Client: The target is a Rieske domain-containing protein from the Bacteroidota/Chlorobiota group: MSDFFHFPKKKINGTEYWEILDRDKLSEKKGVRVVLGDDFEYQIAVFLVNGKTYAVSNICPHRHQEKIFEGFIRENDKVMCPLHGWTYFLATGENTNPNQGVGSIQTFNLIELEGKIYLEKPEIKIPKWRNI

The starting nanobody is: QVQLQESGGGLVQPGGSLRLSCSASGSISSFIFMGWYRQALGKQRELVANINIDGDTLYIDSVKGRFTISRDNAKNMVYLQMNSLKPEDTAVYFCNAFKYESPGSNYRYEYWGQGTQVTVSS

A model of the two together, with the target as the first chain:
């Protein structure tokens, strides 16, 4: 069983956060892949859009590929998977085209402190397609 | 600047067929994606089908087996063959495309056509 990597930690208002990234690694609308551990699902894509940071699973639900960080930002609030073009809201992870065969992606909370990006301690959901 | 123009929409009975065409005013060989979206009255625009630069296709579940997207780079055309049409396919259909701003760039140009109406009614 894979474990998460160890990150420098802060506790803020009772919530544990992990220091995952220097803020200067983010550019407007350019995704950054962050690997959180050994499990295939333990990776996120971080985006900076109009000064706000977002974190979503890096695994595209359509073909289960590690590609969301290469996605295209649409209308400043969505990311389009670069493989075939399914699009997800950055804030909620919802597929813009629900109930059409591809689900949503998981989202995660970020904060910025002192030039660093902190991830709220994640609980990564294992998708059902991984059962077989 | 590339312009996209749809054609081939119209009124058809359930079970009928239409072929939508999207003509580009310039070369489409560099487009990462070309695809079709639709917007029914009072609803948000939704993806229907995409085709990427390598020819790989995507279809939403509600059209799989009935619709076929294809791409002709030599003619700067993208097509949507729509068979076994249903009333729920009624919408304005839009051609969409993405092109790299430059090689290696994070930025993409996105292009939309003006749409063509498809109406499926008995």
């Amino acid at each position: 069983m894979s474990d998460f990597f160890h990150f420098p930690k802060k506790k803020i208002n009772g919530t544990e956060y992990w220091e995952i990234l220097d803020r200067d690694k983010l550019s407007e609308k350019k995704g950054v892949r962050v690997v959180l551990g050994d499990d295939f699902e333990y990776q996120i894509a971080v985006f900076l859009v109009n000064g706000k940071t977002y974190a979503v699973s890096n695994i595209c639900p359509h073909r289960h590929q590690e590609k969301i960080f290469e996605g295209f930002i649409r209308e400043n609030d969505k990311v389009m998977c670069p493989l075939h073009g399914w699009t997800y809201f950055l804030a909620t992870g919802e597929n813009t085209n629900p109930n059409q065969g591809v689900g949503s992606i998981q989202t995660f909370n970020l904060i910025e402190l002192e030039g660093k990006i902190y991830l709220e301690k994640p609980e990564i959901k294992i998708p059902k397609w991984r059962n077989i | 600047q590339v312009q996209l123009q749809e054609s081939g929409g119209g009124l058809v009975q359930p079970g009928g067929s239409l072929r939508l065409s999207c003509s580009a005013s310039g070369s489409i060989s560099s487009f990462i994606f070309m695809g079709w979206y639709r917007q029914a009255l009072g609803k948000q625009r939704e993806l229907v089908a995409n085709i990427n630069i390598d020819g790989d296709t995507l279809y939403i579940d509600s059209v799989k087996g009935r619709f076929t997207i294809s791409r002709d780079n030599a003619k700067n055309m993208v097509y949507l063959q729509m068979n076994s049409l249903k009333p729920e396919d009624t919408a304005v259909y839009f051609c969409n495309a993405f092109k790299y701003e430059s090689p290696g760039s994070n930025y993409r140009y996105e292009y939309w056509g003006q749409g063509t109406q498809v109406t499926v009614s008995s």

Where does it sit?

Consultant: On a patch of strands and loops including target F72, R74, M80 and P82 through W86. Every structure and binding outcome here comes from computation, not experiment. Numbering runs sequentially along each chain, without an antibody scheme.

Client: Take binder edits F33->L + R108->P. F33, in CDR1, lies against target F72, M80 and the P82–G85 loop; R108, in CDR3, touches F72.

Consultant: The pair is predicted to weaken binding and is dropped. P108 still meets target F72, but L33 keeps only M80 and H84, suggesting leucine underfills the ring's space.

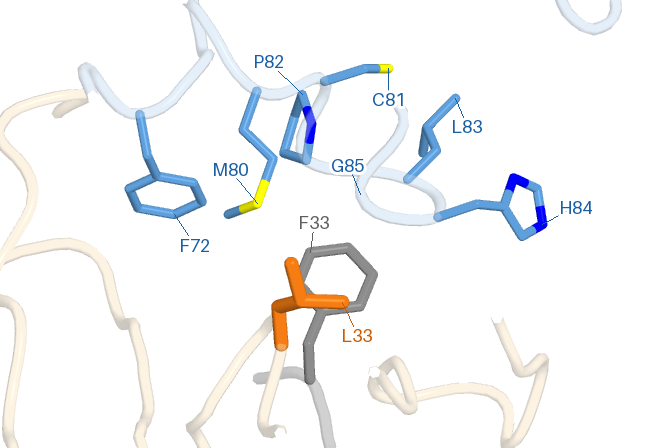
F33->L near target F72, M80 and P82–G85, with the old side chain gray, the new orange and target residues blue. These views use one predicted model apiece and draw its polar contacts as dashes; only those that persist from model to model count as bonds in the text.

Client: And F33->L + D56->Y? Binder D56 only grazes target H84.

Consulant: Predicted binding is essentially unchanged, so the starting design stays. L33 sheds the same contacts, and Y56 remains peripheral. The contacts don't explain why this pair fares differently.

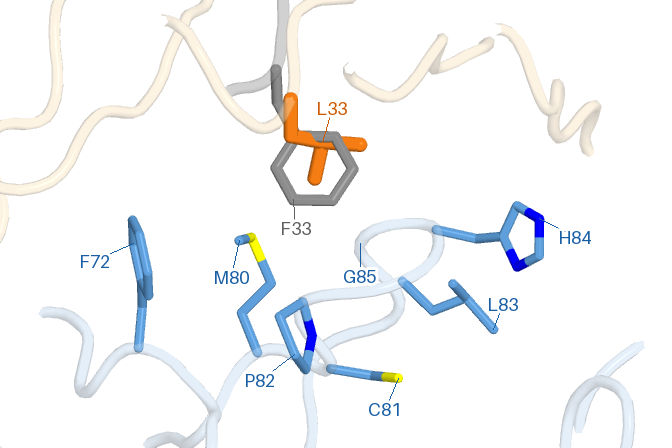
F33->L beside target F72, M80 and H84.

Client: What about Y100->R + G104->D? Neither CDR3 residue has a steady target contact.

Consultant: This is computed to be favorable, and both edits carry forward. R100 reaches target F72, D104 brushes K29 and K30, and binder S105 and N106 gain hydrogen bonds to the target's K29–G31 backbone. CDR3 may settle better, though neither edit can be credited alone.

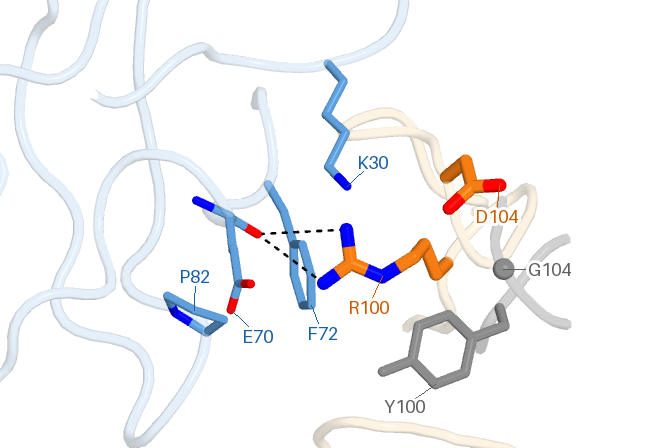
Y100->R + G104->D near target K30, E70 and F72.

Client: Next is F98->I + R108->P. F98 touches target F72 and M80; R108 now contacts F72 and R74 and bonds to I73's backbone.

Consultant: The mutant is predicted to strengthen binding and becomes the best design so far. I98 keeps both partners and P108 keeps target F72, although binder S105 and N106 lose some contacts. Removing a positive charge beside target R74 may help, but P108 also appeared in a losing pair, so context likely matters.

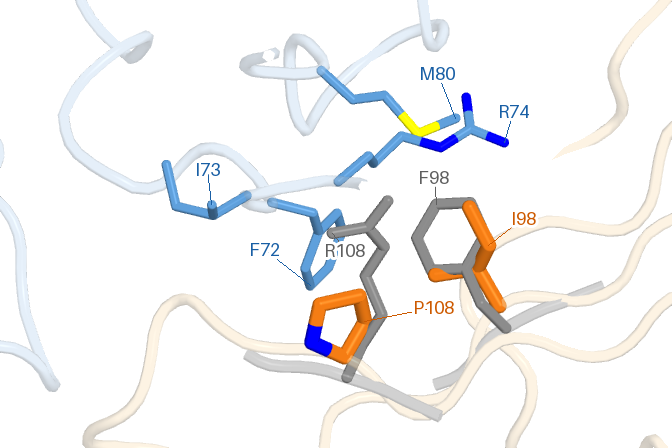
F98->I + R108->P beside target F72, I73, R74 and M80.

Client: From there, L58->K + R100->Y? L58, in CDR2, rests against target H84 and W86, and R100 against F72.

Consultant: Binding is predicted to weaken sharply, and no reliable pose emerges. Putting charge into a hydrophobic contact could be responsible, as could undoing the arginine.

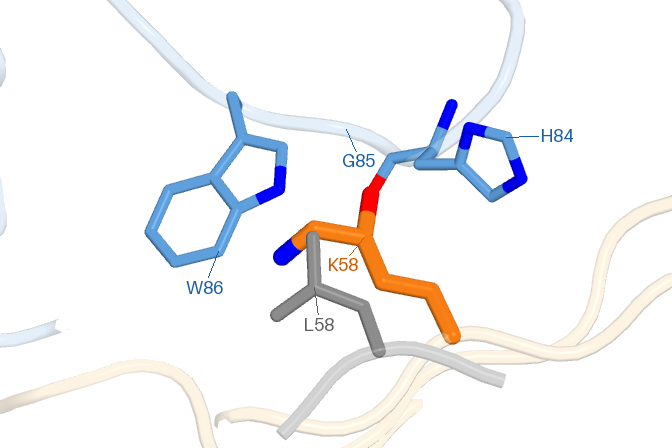
L58->K near target H84, G85 and W86.

Client: How about I32->L + F33->Y? Both touch target F72, and F33 also covers M80 and the P82–G85 loop.

Consultant: It is computed to be unfavorable. L32 retains target F72, while Y33 bonds to the P82 and L83 backbone but loses G85. Those bonds may not repay the cost of burying a hydroxyl.

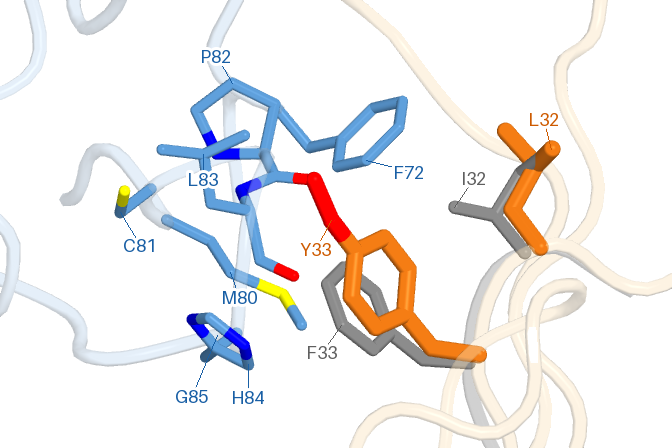
I32->L + F33->Y beside target F72, M80 and P82–G85.

Client: And L58->K + D104->T? L58 covers target H84 and W86; D104 skims K29 and K30.

Consultant: This is computed to be strongly unfavorable. K58 bonds to the target's H84 and G85 backbone, and T104 stays marginal. Binder N50 and L47 lose hydrogen bonds, and I60 leaves target W86. Both lysine mutants fare badly, suggesting this spot prefers a nonpolar residue.

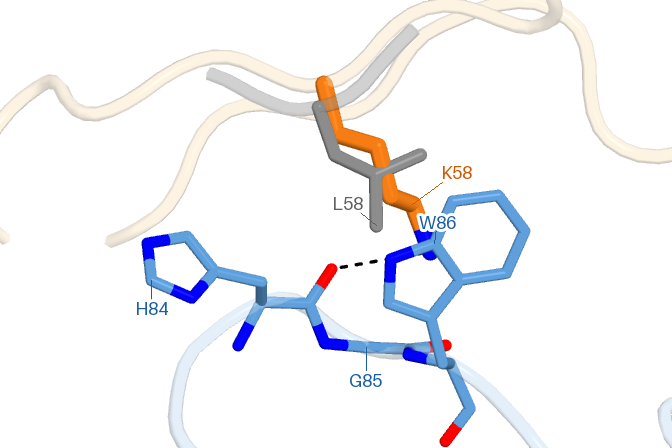
L58->K against target H84, G85 and W86.

Client: What of T57->Y + S105->H? They lightly touch target H84 and K29, respectively.

Consultant: Together they are predicted to weaken binding. Y57 still makes little contact, and H105 leans on target K29. The contacts offer no clear explanation.

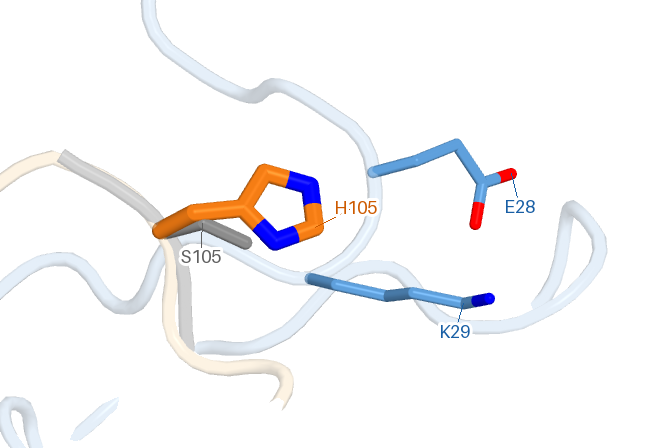
S105->H near target E28 and K29.

Client: Consider F33->W + Y59->R. F33 sits against the target's P82–G85 loop, M80 and F72, while Y59 grazes W86.

Consultant: The prediction is much weaker binding. R59 stays peripheral. W33 bonds to target P82's backbone but loses F72, and binder N50 and N52 lose their bonds to that loop. The larger ring probably disturbs the fit.

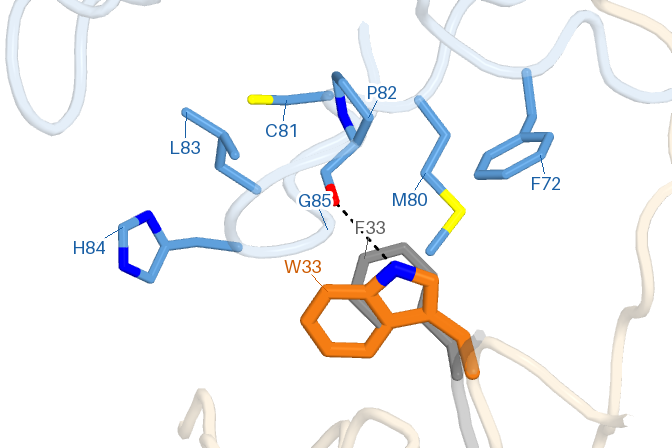
F33->W beside target F72, M80 and P82–G85.

Client: N106->G + Y107->W? N106 touches target K30 and bonds to the backbone of K29, G31, F69, G71 and I73; Y107 rests on I73.

Consultant: That is computed to be highly unfavorable. G106 has no lasting contact, W107 moves to target K29, and binder N50 loses its bond to target H84. Removing the amide plausibly unfastens CDR3.

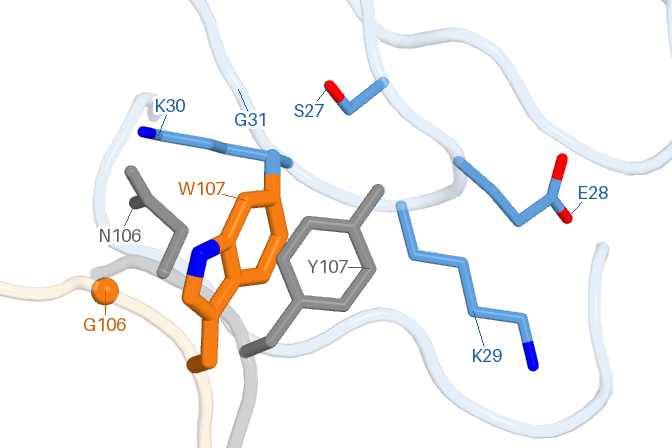
N106->G + Y107->W near target S27–G31, with the old binder laid onto the new pose.

Client: What about D56->S + N106->D? D56 skirts target H84, and N106 holds that backbone network.

Consultant: These edits are predicted to weaken binding greatly. The pose shifts, S56 stays marginal, and D106 loses steady contact. Aspartate matches asparagine in size, but its side chain cannot donate hydrogen bonds, which probably matters among backbone carbonyls.

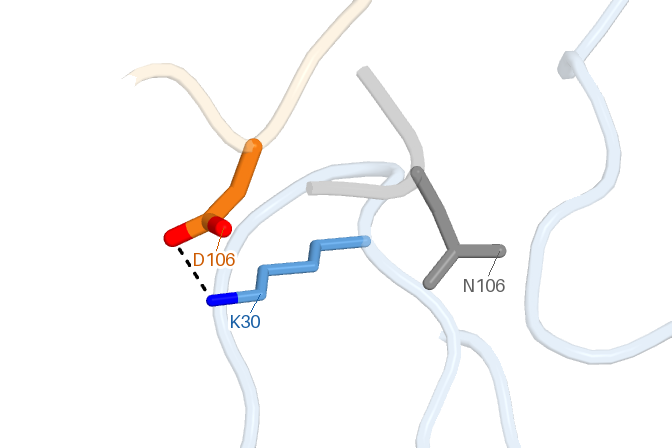
N106->D near target K30, with the old binder laid onto the new pose.

Client: And N50->W + P108->I? N50 bonds to target H84's backbone; P108 touches F72.

Consultant: The computed effect is very unfavorable. W50 trades that bond for contact with target M80. I108 keeps target F72, but binder F33 and I98 lose it, suggesting the added bulk pries the central packing apart.

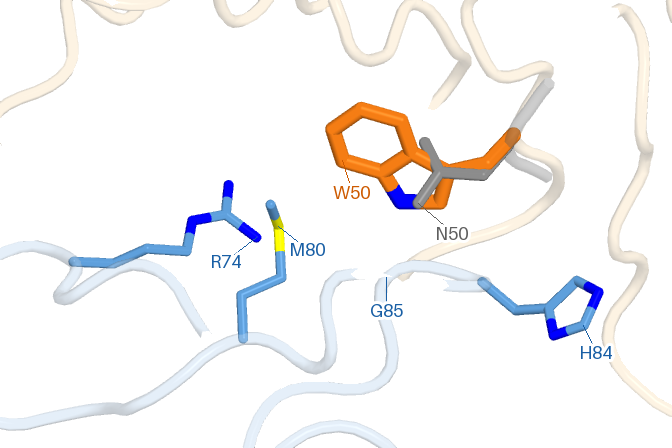
N50->W among target R74, M80, H84 and G85.

Client: How does I32->L + E110->W fare? I32 touches target F72, and E110 forms a salt bridge with R74.

Consultant: Predicted binding weakens severely, with no dependable pose. Tryptophan cannot replace the salt bridge, a likely cause, though the leucine may contribute.

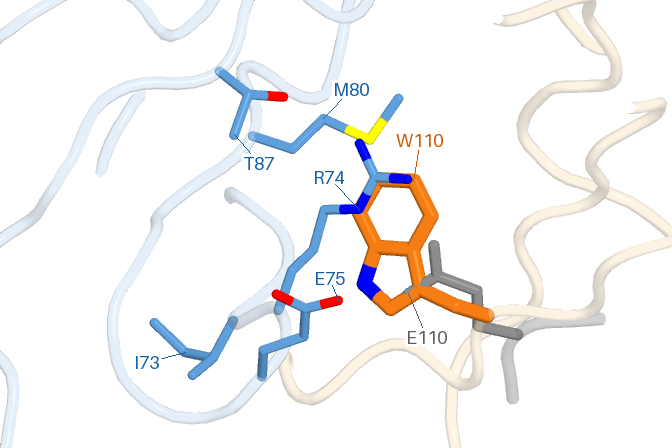
E110->W near target R74 and M80, with the mutant laid onto the earlier design's pose.

Client: Then N106->T + P108->A? N106 ties into the target backbone around K29 and G71, and P108 meets F72.

Consultant: This mutant is computed to be unfavorable. T106 keeps the main-chain bonds to target K29 and I73 and reaches F47, but lacks those to G31, F69 and G71. A108 retains target F72, while binder I98 loses it. Threonine seems only a partial substitute for the amide.

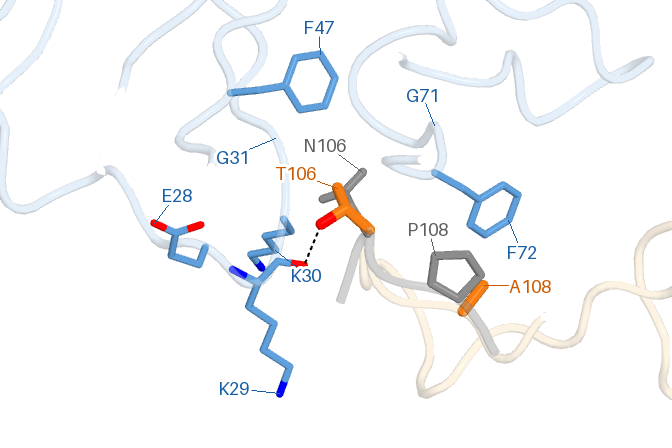
N106->T + P108->A near target K29, K30, F47 and F72.

Client: What about N106->F + E110->Y, replacing that same network and the salt bridge to target R74?

Consultant: It is predicted to weaken binding drastically, and the binder cannot be placed with confidence. Aromatic rings presumably fill neither polar role.

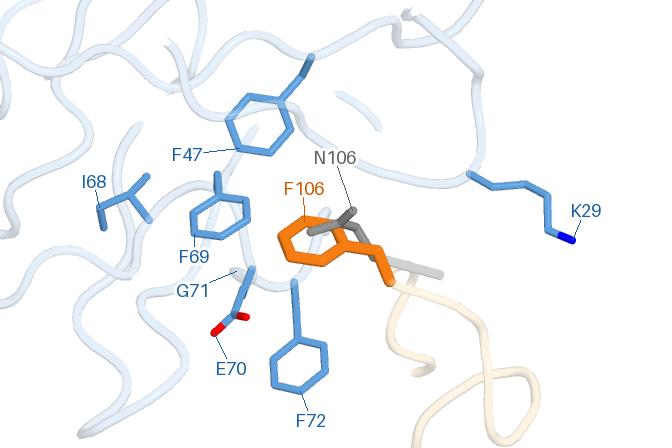
N106->F near target K29, F47 and F69–F72, with the mutant laid onto the earlier design's pose.

Client: And F33->R + P108->N? Both touch target F72, with F33 also on M80 and the P82–G85 loop.

Consultant: The pair is computed to be deeply unfavorable, leaving no trustworthy pose. Polar side chains probably suit this largely hydrophobic surface poorly.

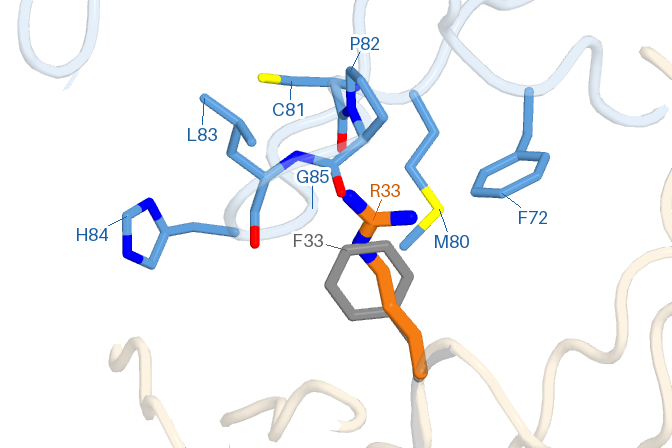
F33->R near target F72, M80 and P82–G85, with the mutant laid onto the earlier design's pose.

Client: How about F33->I + Y107->R? F33 spans that same patch, and Y107 lies on target I73.

Consultant: Binding is predicted to weaken greatly, again without a convincing pose. Branched isoleucine may fit poorly where a flat ring sat, and arginine may be repelled by nearby target lysines.

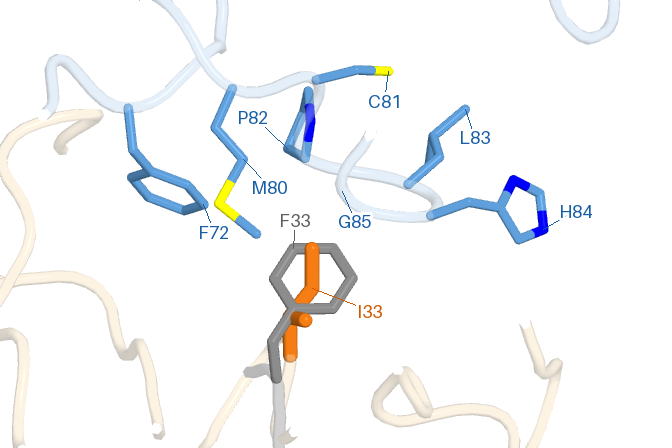
F33->I beside target F72, M80 and P82–G85.

Client: Which design is best overall?

Consultant: The one carrying F98->I + Y100->R + G104->D + R108->P, predicted to bind far more strongly than the start, with a confidently modelled interface: QVQLQESGGGLVQPGGSLRLSCSASGSISSFIFMGWYRQALGKQRELVANINIDGDTLYIDSVKGRFTISRDNAKNMVYLQMNSLKPEDTAVYFCNAIKRESPDSNYPYEYWGQGTQVTVSS

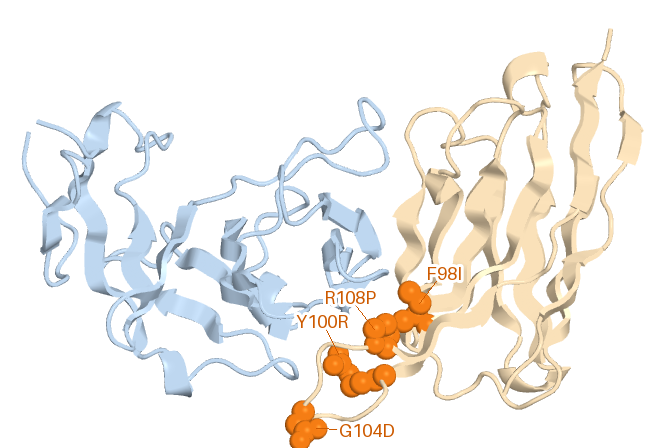
The final complex, with the target pale blue, the binder pale orange and side chains differing from the start as orange spheres.

Client: So what does this target want from a binder?

Consultant: The predictions favor close packing around target F72 and M80. Phenylalanine at binder position 33 spans both and the adjoining loop, supported on F72 by binder I32, I98, R100 and P108. Nonpolar L58 covers target H84 and W86.

Around that core, they favor small amides facing exposed target backbone: binder N50 and N52 at target H84 and L83, and binder N106 between target K29–G31 and F69–I73. Target R74 is best met by acidic E110, with no like charge at binder position 108. Binder framework residues I60, D61 and S62 hold target Q100.

They argue against lysine at binder position 58, bulk at 50, a larger or charged residue at 33, and replacing N106 or E110. Since the edits come in pairs, each single-position preference remains an inference.